How does a binder grip a surface that is partly oily and partly charged? The site considered here, on an AsnC-type helix-turn-helix domain-containing protein, mixes hydrophobic side chains with carboxylates and a few basic groups. A nanobody must cover the nonpolar patches without stranding polar groups away from water. All structures and binding effects below are predictions from modelled interfaces, not measurements.

Target: MDKFDWQIIQALQRNGRLTNQEIGDTIGLSASQCSRRRQVLEQKGIILGYTARILPQALGIQVMAMVHVNLSTHGAVSKQAFQDLIECEDQIQEAFSLSGDADYMLKVVAENLEQLSHFVTERLLACDFIGHIKSYIVLKNFKQTNQIMIKPKFS

Starting nanobody: QVQLVESGGGLVQTGDSLRLSCAASGRTYIIVIEGWFRQAPGKERELVAAIDLSLGKTYYADFAKGRFTISRDNAKNMLYLRMSSLKPEDTAVYYCAAAKRSLYDLLPEEFDYWGQGTQVTVSS

The two are predicted to dock like this:
Amino acid sequence: MDKFDWQIIQALQRNGRLTNQEIGDTIGLSASQCSRRRQVLEQKGIILGYTARILPQALGIQVMAMVHVNLSTHGAVSKQAFQDLIECEDQIQEAFSLSGDADYMLKVVAENLEQLSHFVTERLLACDFIGHIKSYIVLKNFKQTNQIMIKPKFS
Amino acid sequence: QVQLVESGGGLVQTGDSLRLSCAASGRTYIIVIEGWFRQAPGKERELVAAIDLSLGKTYYADFAKGRFTISRDNAKNMLYLRMSSLKPEDTAVYYCAAAKRSLYDLLPEEFDYWGQGTQVTVSS
């Protein structure tokens, strides 16, 4: 990846709907050069894709929680079962393995607190491989971005 | 990975009640939606009722509202359909079905796992 590739990535992270002409005008490349570089970045898996960002409240989502999970038993079977659960639950938007006291952290969304409570008690805690859950209700979202603006080292 | 087995079908008379059961086994923790479908001879498979286990919401076809009740015993991994005030037109093979994700339209083609079905026959 070179400086021009980084400039293309910066532009697209700010506005994924930019045309190759618009990008090229900003960074000093032709539209065709931008198109080729963009295709290479996509093919290499550096650009993972393009998506729309949607206001959660417009879809009836009014609650978000950070849910810490400890498994009741540790082993390949329990870890695989938990990973399978994460994969099929659309209310789980993000899932992370942690190095601290909790085994995992989940970002969970729901229509309301009653639905969140159902999800925690009737779905998560109903699984015998889940031992302990601690939920933190998000009161306000101050910042949420997928942009990575830290400049890489060039080769 | 998930097996579904229906039971409780049979021959009953108009006005009778019947409870169908569906036992789920295997990797049941991947199931998000469970439901009942039915298929009469020469007709397409149609939704009777479903539960979204993640959202805790239930859904009923119009013909089932007021007569049929879907319920679940989470400890036993058992899905039930209680059918009351049965009519000859309820005669069909009833299928238990499950999906690995939330479904928008609850169409048969969206369900990942199916039981073999249990026959319900309602005589006049």

Numbering is sequential along each chain and follows no antibody scheme. The nanobody initially binds in the model mainly through CDR1 and CDR2. Each mutant is made from, and compared with, the best design so far, called the incumbent.

## Mutant 1: I31M

The binder's Ile31, in CDR1, hydrogen-bonds through its backbone to target Arg123. Replacing it with methionine decreases predicted affinity. The backbone bond survives, so the contacts do not explain the loss; branched isoleucine may hold the loop more firmly.

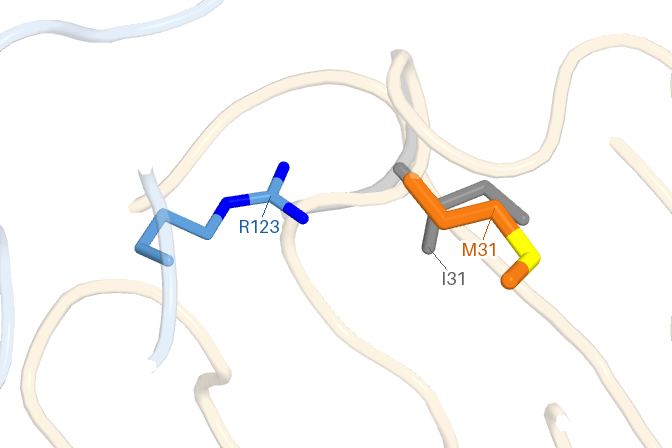
I31M near target Arg123, with the old side chain gray, the new one orange and target residues blue. Here and below, any dashes link polar atoms that lie close in one sampled model; the text counts only contacts that most of the models share.

## Mutant 2: Y29F and Y104P

Tyr29 in CDR1 rests against target Ala81, Asp84 and Phe129, while Tyr104 in CDR3 has no lasting target contact. The double mutant is predicted to bind better and becomes the incumbent. Phe29 keeps Ala81 and Phe129 but leaves Asp84, Pro104 stays out of contact, and binder Ser54 gains a hydrogen bond to target Arg123. A ring without a hydroxyl may suit this nonpolar patch, though this mutant cannot apportion the credit.

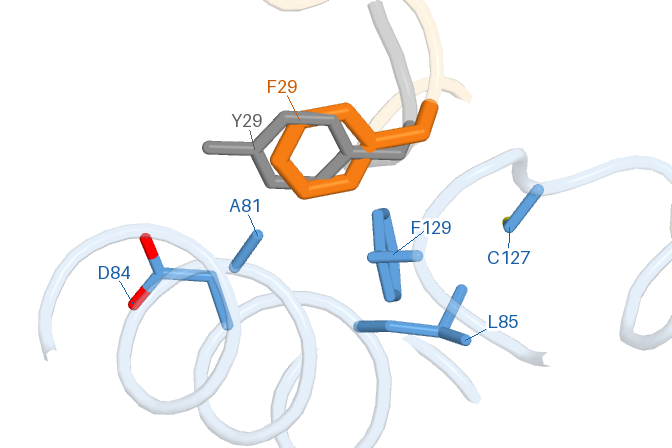
Y29F among target Ala81, Asp84, Leu85, Cys127 and Phe129.

## Mutant 3: L53P

Leu53 in CDR2 lies against target Arg123 and makes a backbone hydrogen bond to target His118. With proline here, predicted affinity falls sharply, and no reliable complex emerges. Proline lacks an amide hydrogen and restricts the backbone, so it probably distorts the loop.

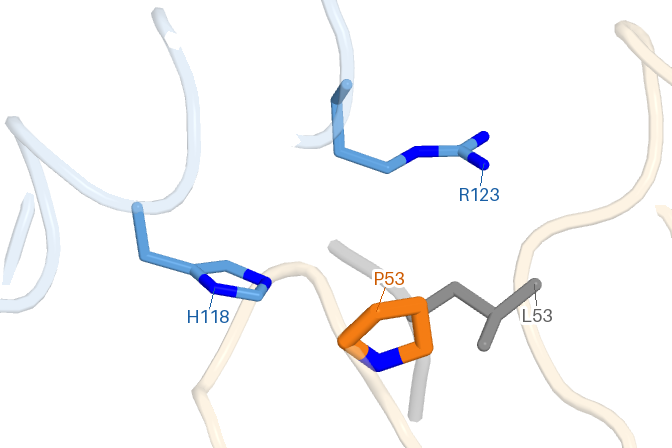
L53P laid onto the earlier design's pose, near target His118 and Arg123.

## Mutant 4: L55V and K100R

Leu55 in CDR2 touches target Gln91, and Lys100 in CDR3 grazes target Cys88. Together the mutations are expected to hurt. Val55 contacts Gln115 instead of Gln91, Arg100 remains marginal, and binder Ser54 loses its bond to Arg123. The shorter valine may reseat CDR2, but neither mutation is isolated here.

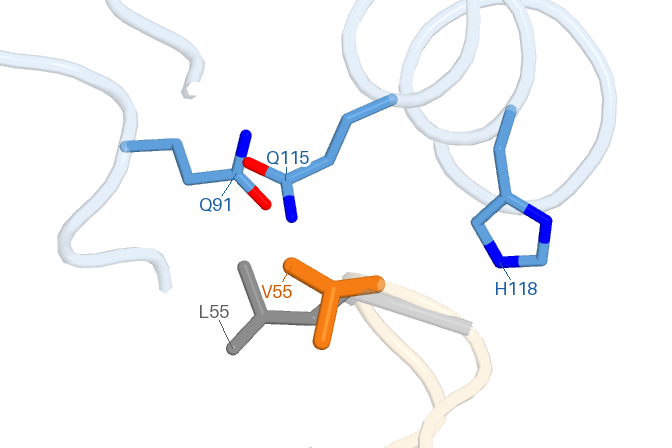
L55V beside target Gln91, Gln115 and His118.

## Mutant 5: F29Y and L55I

The binder's Phe29 sits on target Ala81 and Phe129, and its Leu55 on Gln91. This mutant is less likely to bind, by the model. Tyr29 adds contact with Cys127 and a backbone bond to Arg123, while Ile55 shifts to Gln115. Meanwhile binder Ser54 loses its bond to Arg123, and binder Lys57 its salt bridge to Glu111. The CDR2 losses may outweigh the CDR1 gains.

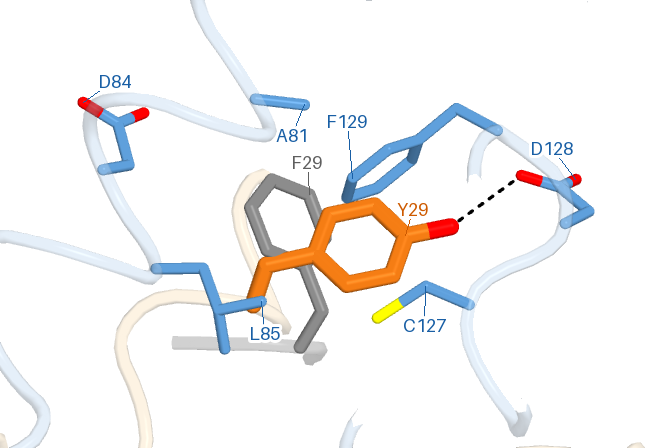
F29Y among target Ala81, Asp84, Leu85, Cys127, Asp128 and Phe129.

## Mutant 6: F29Y and L55Y

The same two binder residues, Phe29 on target Ala81 and Phe129 and Leu55 on Gln91, now both become tyrosine. Predicted affinity decreases. Tyr29 also reaches Asp84 and Tyr55 spans Gln91 and Gln115, but the bond from binder Ser54 to Arg123 again disappears. Broader contact apparently does not compensate, and either mutation could be responsible.

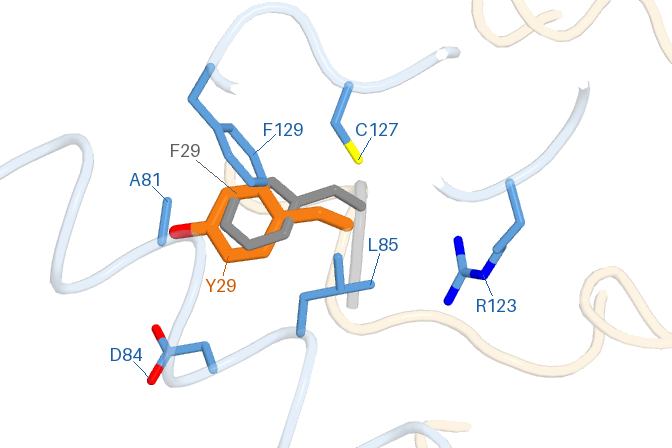
F29Y with target Ala81, Asp84, Leu85, Arg123, Cys127 and Phe129.

## Mutant 7: I33T

The binder's Ile33, in CDR1, has no persistent contact with the target. Threonine here increases predicted affinity, and the mutation is carried into a new incumbent. Thr33 makes no steady contact either, so any effect is presumably indirect, perhaps on how the neighboring loop residues sit.

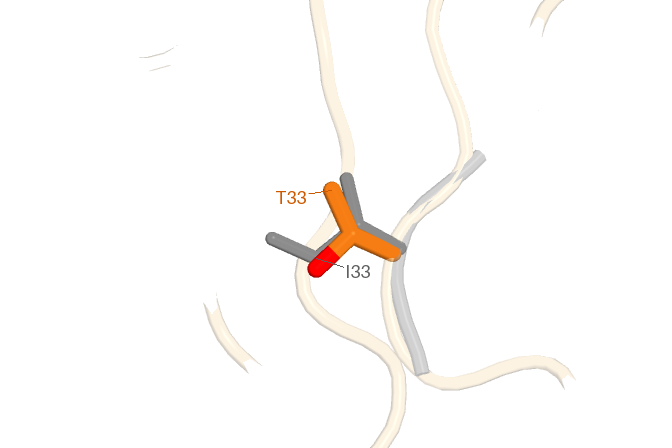
I33T, with no target residue close enough to be drawn.

## Mutant 8: R27G

Arg27 in CDR1 forms a salt bridge with target Asp84. The glycine mutant is predicted to bind worse. Gly27 has no stable contact, and binder framework residue Asn74 loses a hydrogen bond to target Glu122. Removing the charge pair, and perhaps loosening the loop, is the likely cost.

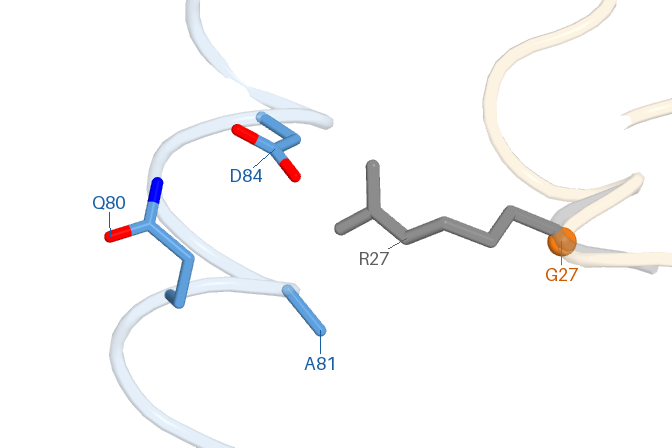
R27G near target Gln80, Ala81 and Asp84.

## Mutant 9: G56K and S102Y

Gly56 in CDR2 just brushes target His118, as Ser102 in CDR3 does target Asp90. Enlarging both is expected to hurt greatly, and the model finds no convincing binding mode. Either site may lack room, or the CDR2 turn may need glycine's backbone freedom.

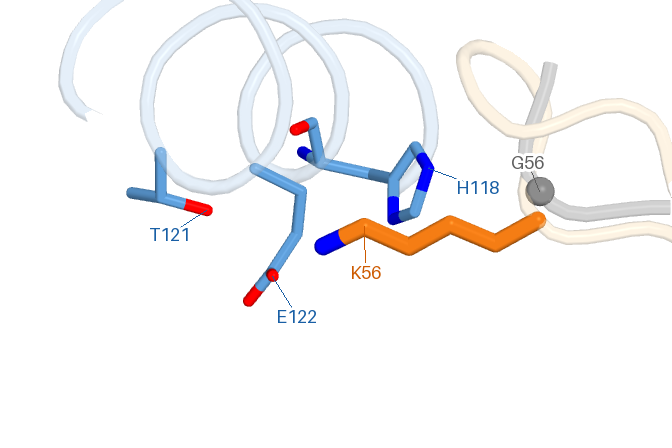
G56K laid onto the earlier design's pose, near target His118, Thr121 and Glu122.

## Mutant 10: F29Y

In the incumbent, binder Phe29 covers target Ala81 and Phe129 and bonds through its backbone to Arg123. Restoring tyrosine alone lowers predicted affinity. Tyr29 retains both packing contacts but not the backbone bond. Since tyrosine makes that bond in mutant 5, which also fares worse, a more consistent explanation is that the hydroxyl is poorly accommodated in this nonpolar patch.

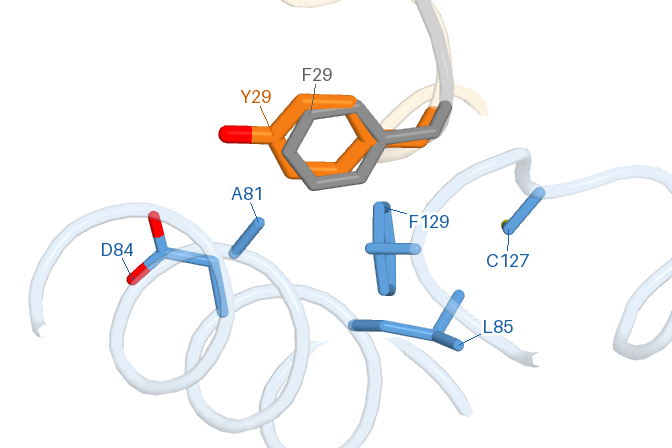
F29Y against target Ala81, Asp84, Leu85, Cys127 and Phe129.

## Mutant 11: I30P and R101F

Ile30 in CDR1 presses on target Cys88, which Arg101 in CDR3 only skims. By the model, this mutant is far less likely to bind, and its placement is uncertain. Proline could bend CDR1, while phenylalanine removes a positive charge near an acidic stretch of the target; the two effects cannot be separated.

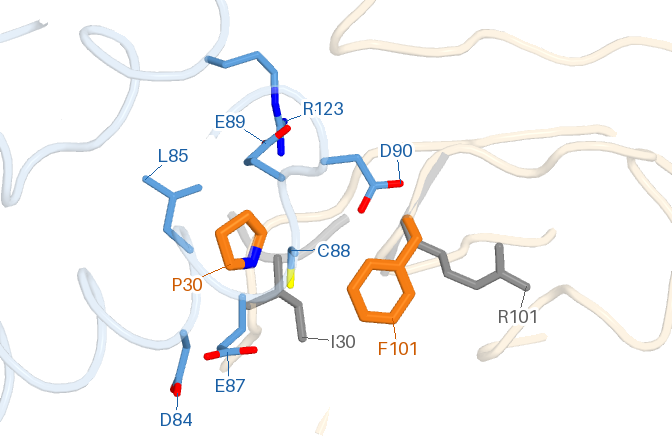
I30P and R101F laid onto the earlier design's pose, near target Asp84, Leu85, Glu87, Cys88, Glu89, Asp90 and Arg123.

## Mutant 12: K100R

The binder's Lys100, in slight contact with target Cys88, now changes alone. Predicted affinity is essentially unchanged, and the incumbent stands. Arg100 keeps the same charge and the same glancing contact. This points to L55V as the liability in mutant 4, although that mutant lacks I33T.

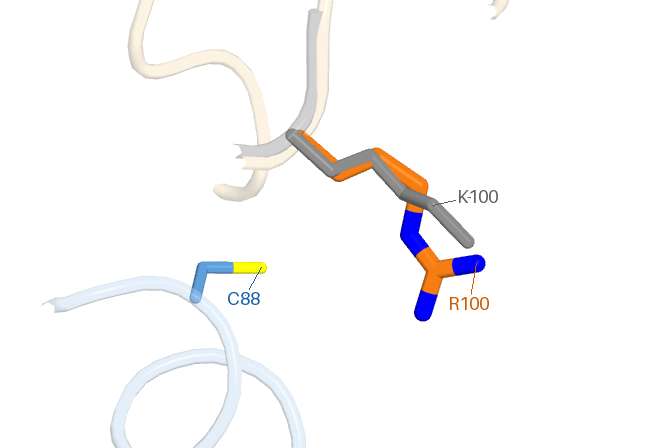
K100R near target Cys88.

## Mutant 13: V32Y and S54G

Val32 in CDR1 nestles against target Cys88. Ser54 in CDR2 hydrogen-bonds to target Glu89 and Arg123 and touches Phe119. The pair of mutations causes a large drop in predicted affinity, leaving no trustworthy pose. Tyrosine may crowd Cys88, and glycine has no hydroxyl to offer; either could suffice.

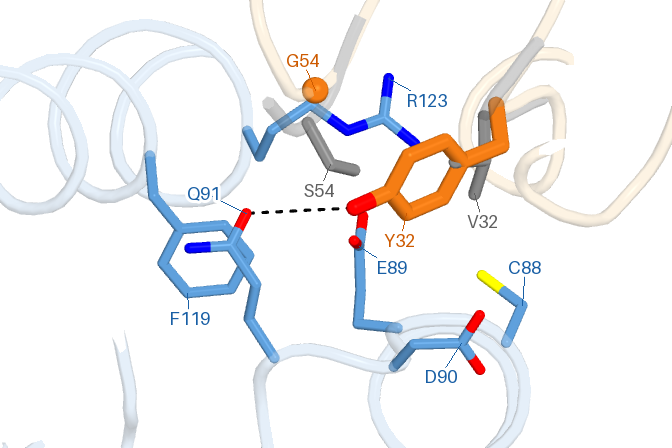
S54G and V32Y with target Cys88, Glu89, Asp90, Gln91, Phe119 and Arg123.

## Mutant 14: L55E

The binder's Leu55, lying on target Gln91, becomes glutamate. The mutant is predicted to bind much worse and cannot be placed with confidence. Repulsion is a plausible cause, since the target's Glu89, Asp90 and Glu111 already make the surroundings of CDR2 acidic.

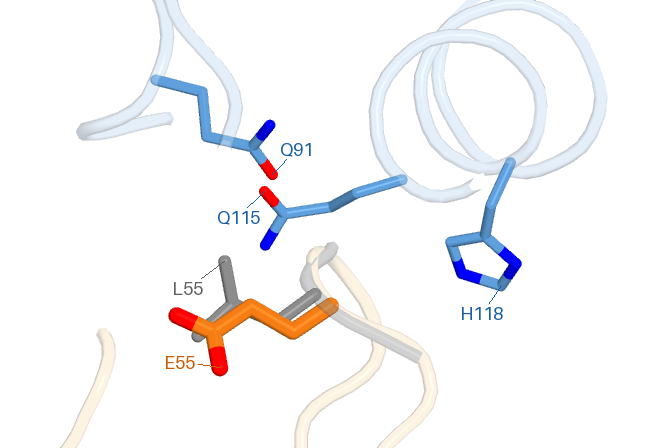
L55E near target Gln91, Gln115 and His118.

## Mutant 15: R101L

The binder's Arg101 makes only a fleeting contact with target Cys88. Leucine in its place is expected to hurt severely, and no well-defined complex results. So slight a contact does not explain this. Arginine may attract nearby Asp90 from a distance or support the shape of CDR3. Its loss might also account for mutant 11.

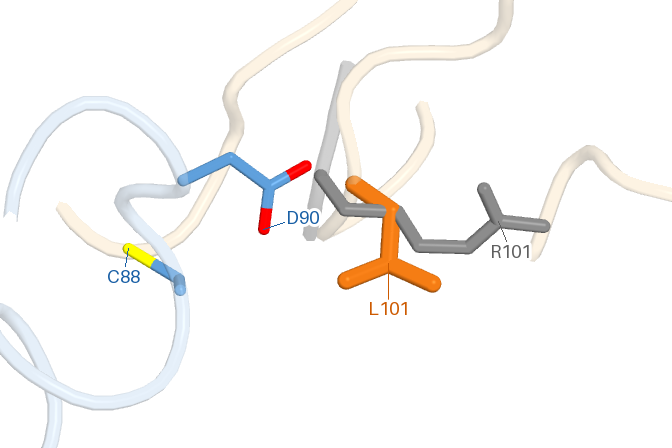
R101L near target Cys88 and Asp90.

## Mutant 16: L55R

The binder's Leu55, whose partner is target Gln91, now becomes arginine. Predicted affinity increases, and this mutant takes over as incumbent. Arg55 lies along Gln91 and Gln115 and forms a salt bridge with Asp90. Its long chain probably preserves leucine's packing while delivering a complementary charge, consistent with the poor result for glutamate and the absence of gains in the valine, isoleucine and tyrosine mutants.

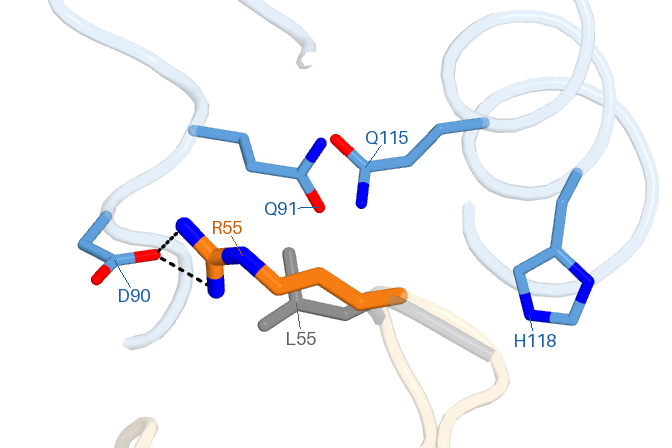
L55R with target Asp90, Gln91, Gln115 and His118.

## What the target favors

The best design overall is mutant 16, carrying Y29F, I33T, L55R and Y104P. Its interface is modelled with confidence, and it is predicted to bind far better than the starting nanobody.

Final nanobody: QVQLVESGGGLVQTGDSLRLSCAASGRTFIIVTEGWFRQAPGKERELVAAIDLSRGKTYYADFAKGRFTISRDNAKNMLYLRMSSLKPEDTAVYYCAAAKRSLPDLLPEEFDYWGQGTQVTVSS

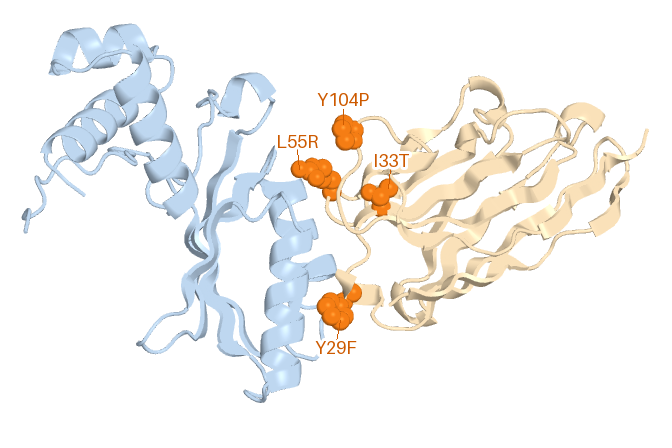
The final complex, with the target pale blue, the binder pale orange and side chains that differ from the start as orange spheres.

The predictions favor a binder that meets the target's carboxylates with positive charge: Arg27 at Asp84, Arg55 at Asp90 and Lys57 at Glu111. They also favor a basic residue at binder position 101, where arginine matters despite little direct contact. At position 100, lysine and arginine serve about equally.

The nonpolar patches are met by CDR1, with phenylalanine preferred to tyrosine at position 29 against target Ala81 and Phe129, and with Ile30 and Val32 on Cys88. Target Arg123 takes hydrogen bonds from the backbones of binder residues 29 and 31 and from Ser54, which also bonds to Glu89. Target His118 bonds to the backbones of binder Leu53 and Gly56. Threonine is favored over isoleucine at position 33, apparently indirectly, while the contribution of Pro104 remains unresolved.

The predictions argue against glycine at binder position 27, methionine at 31, proline at 53, a negative charge at 55 and hydrophobic replacements at 101. Proline at 30, glycine at 54 and bulky residues at 32, 56 or 102 also warrant caution, though each appears only in a double mutant.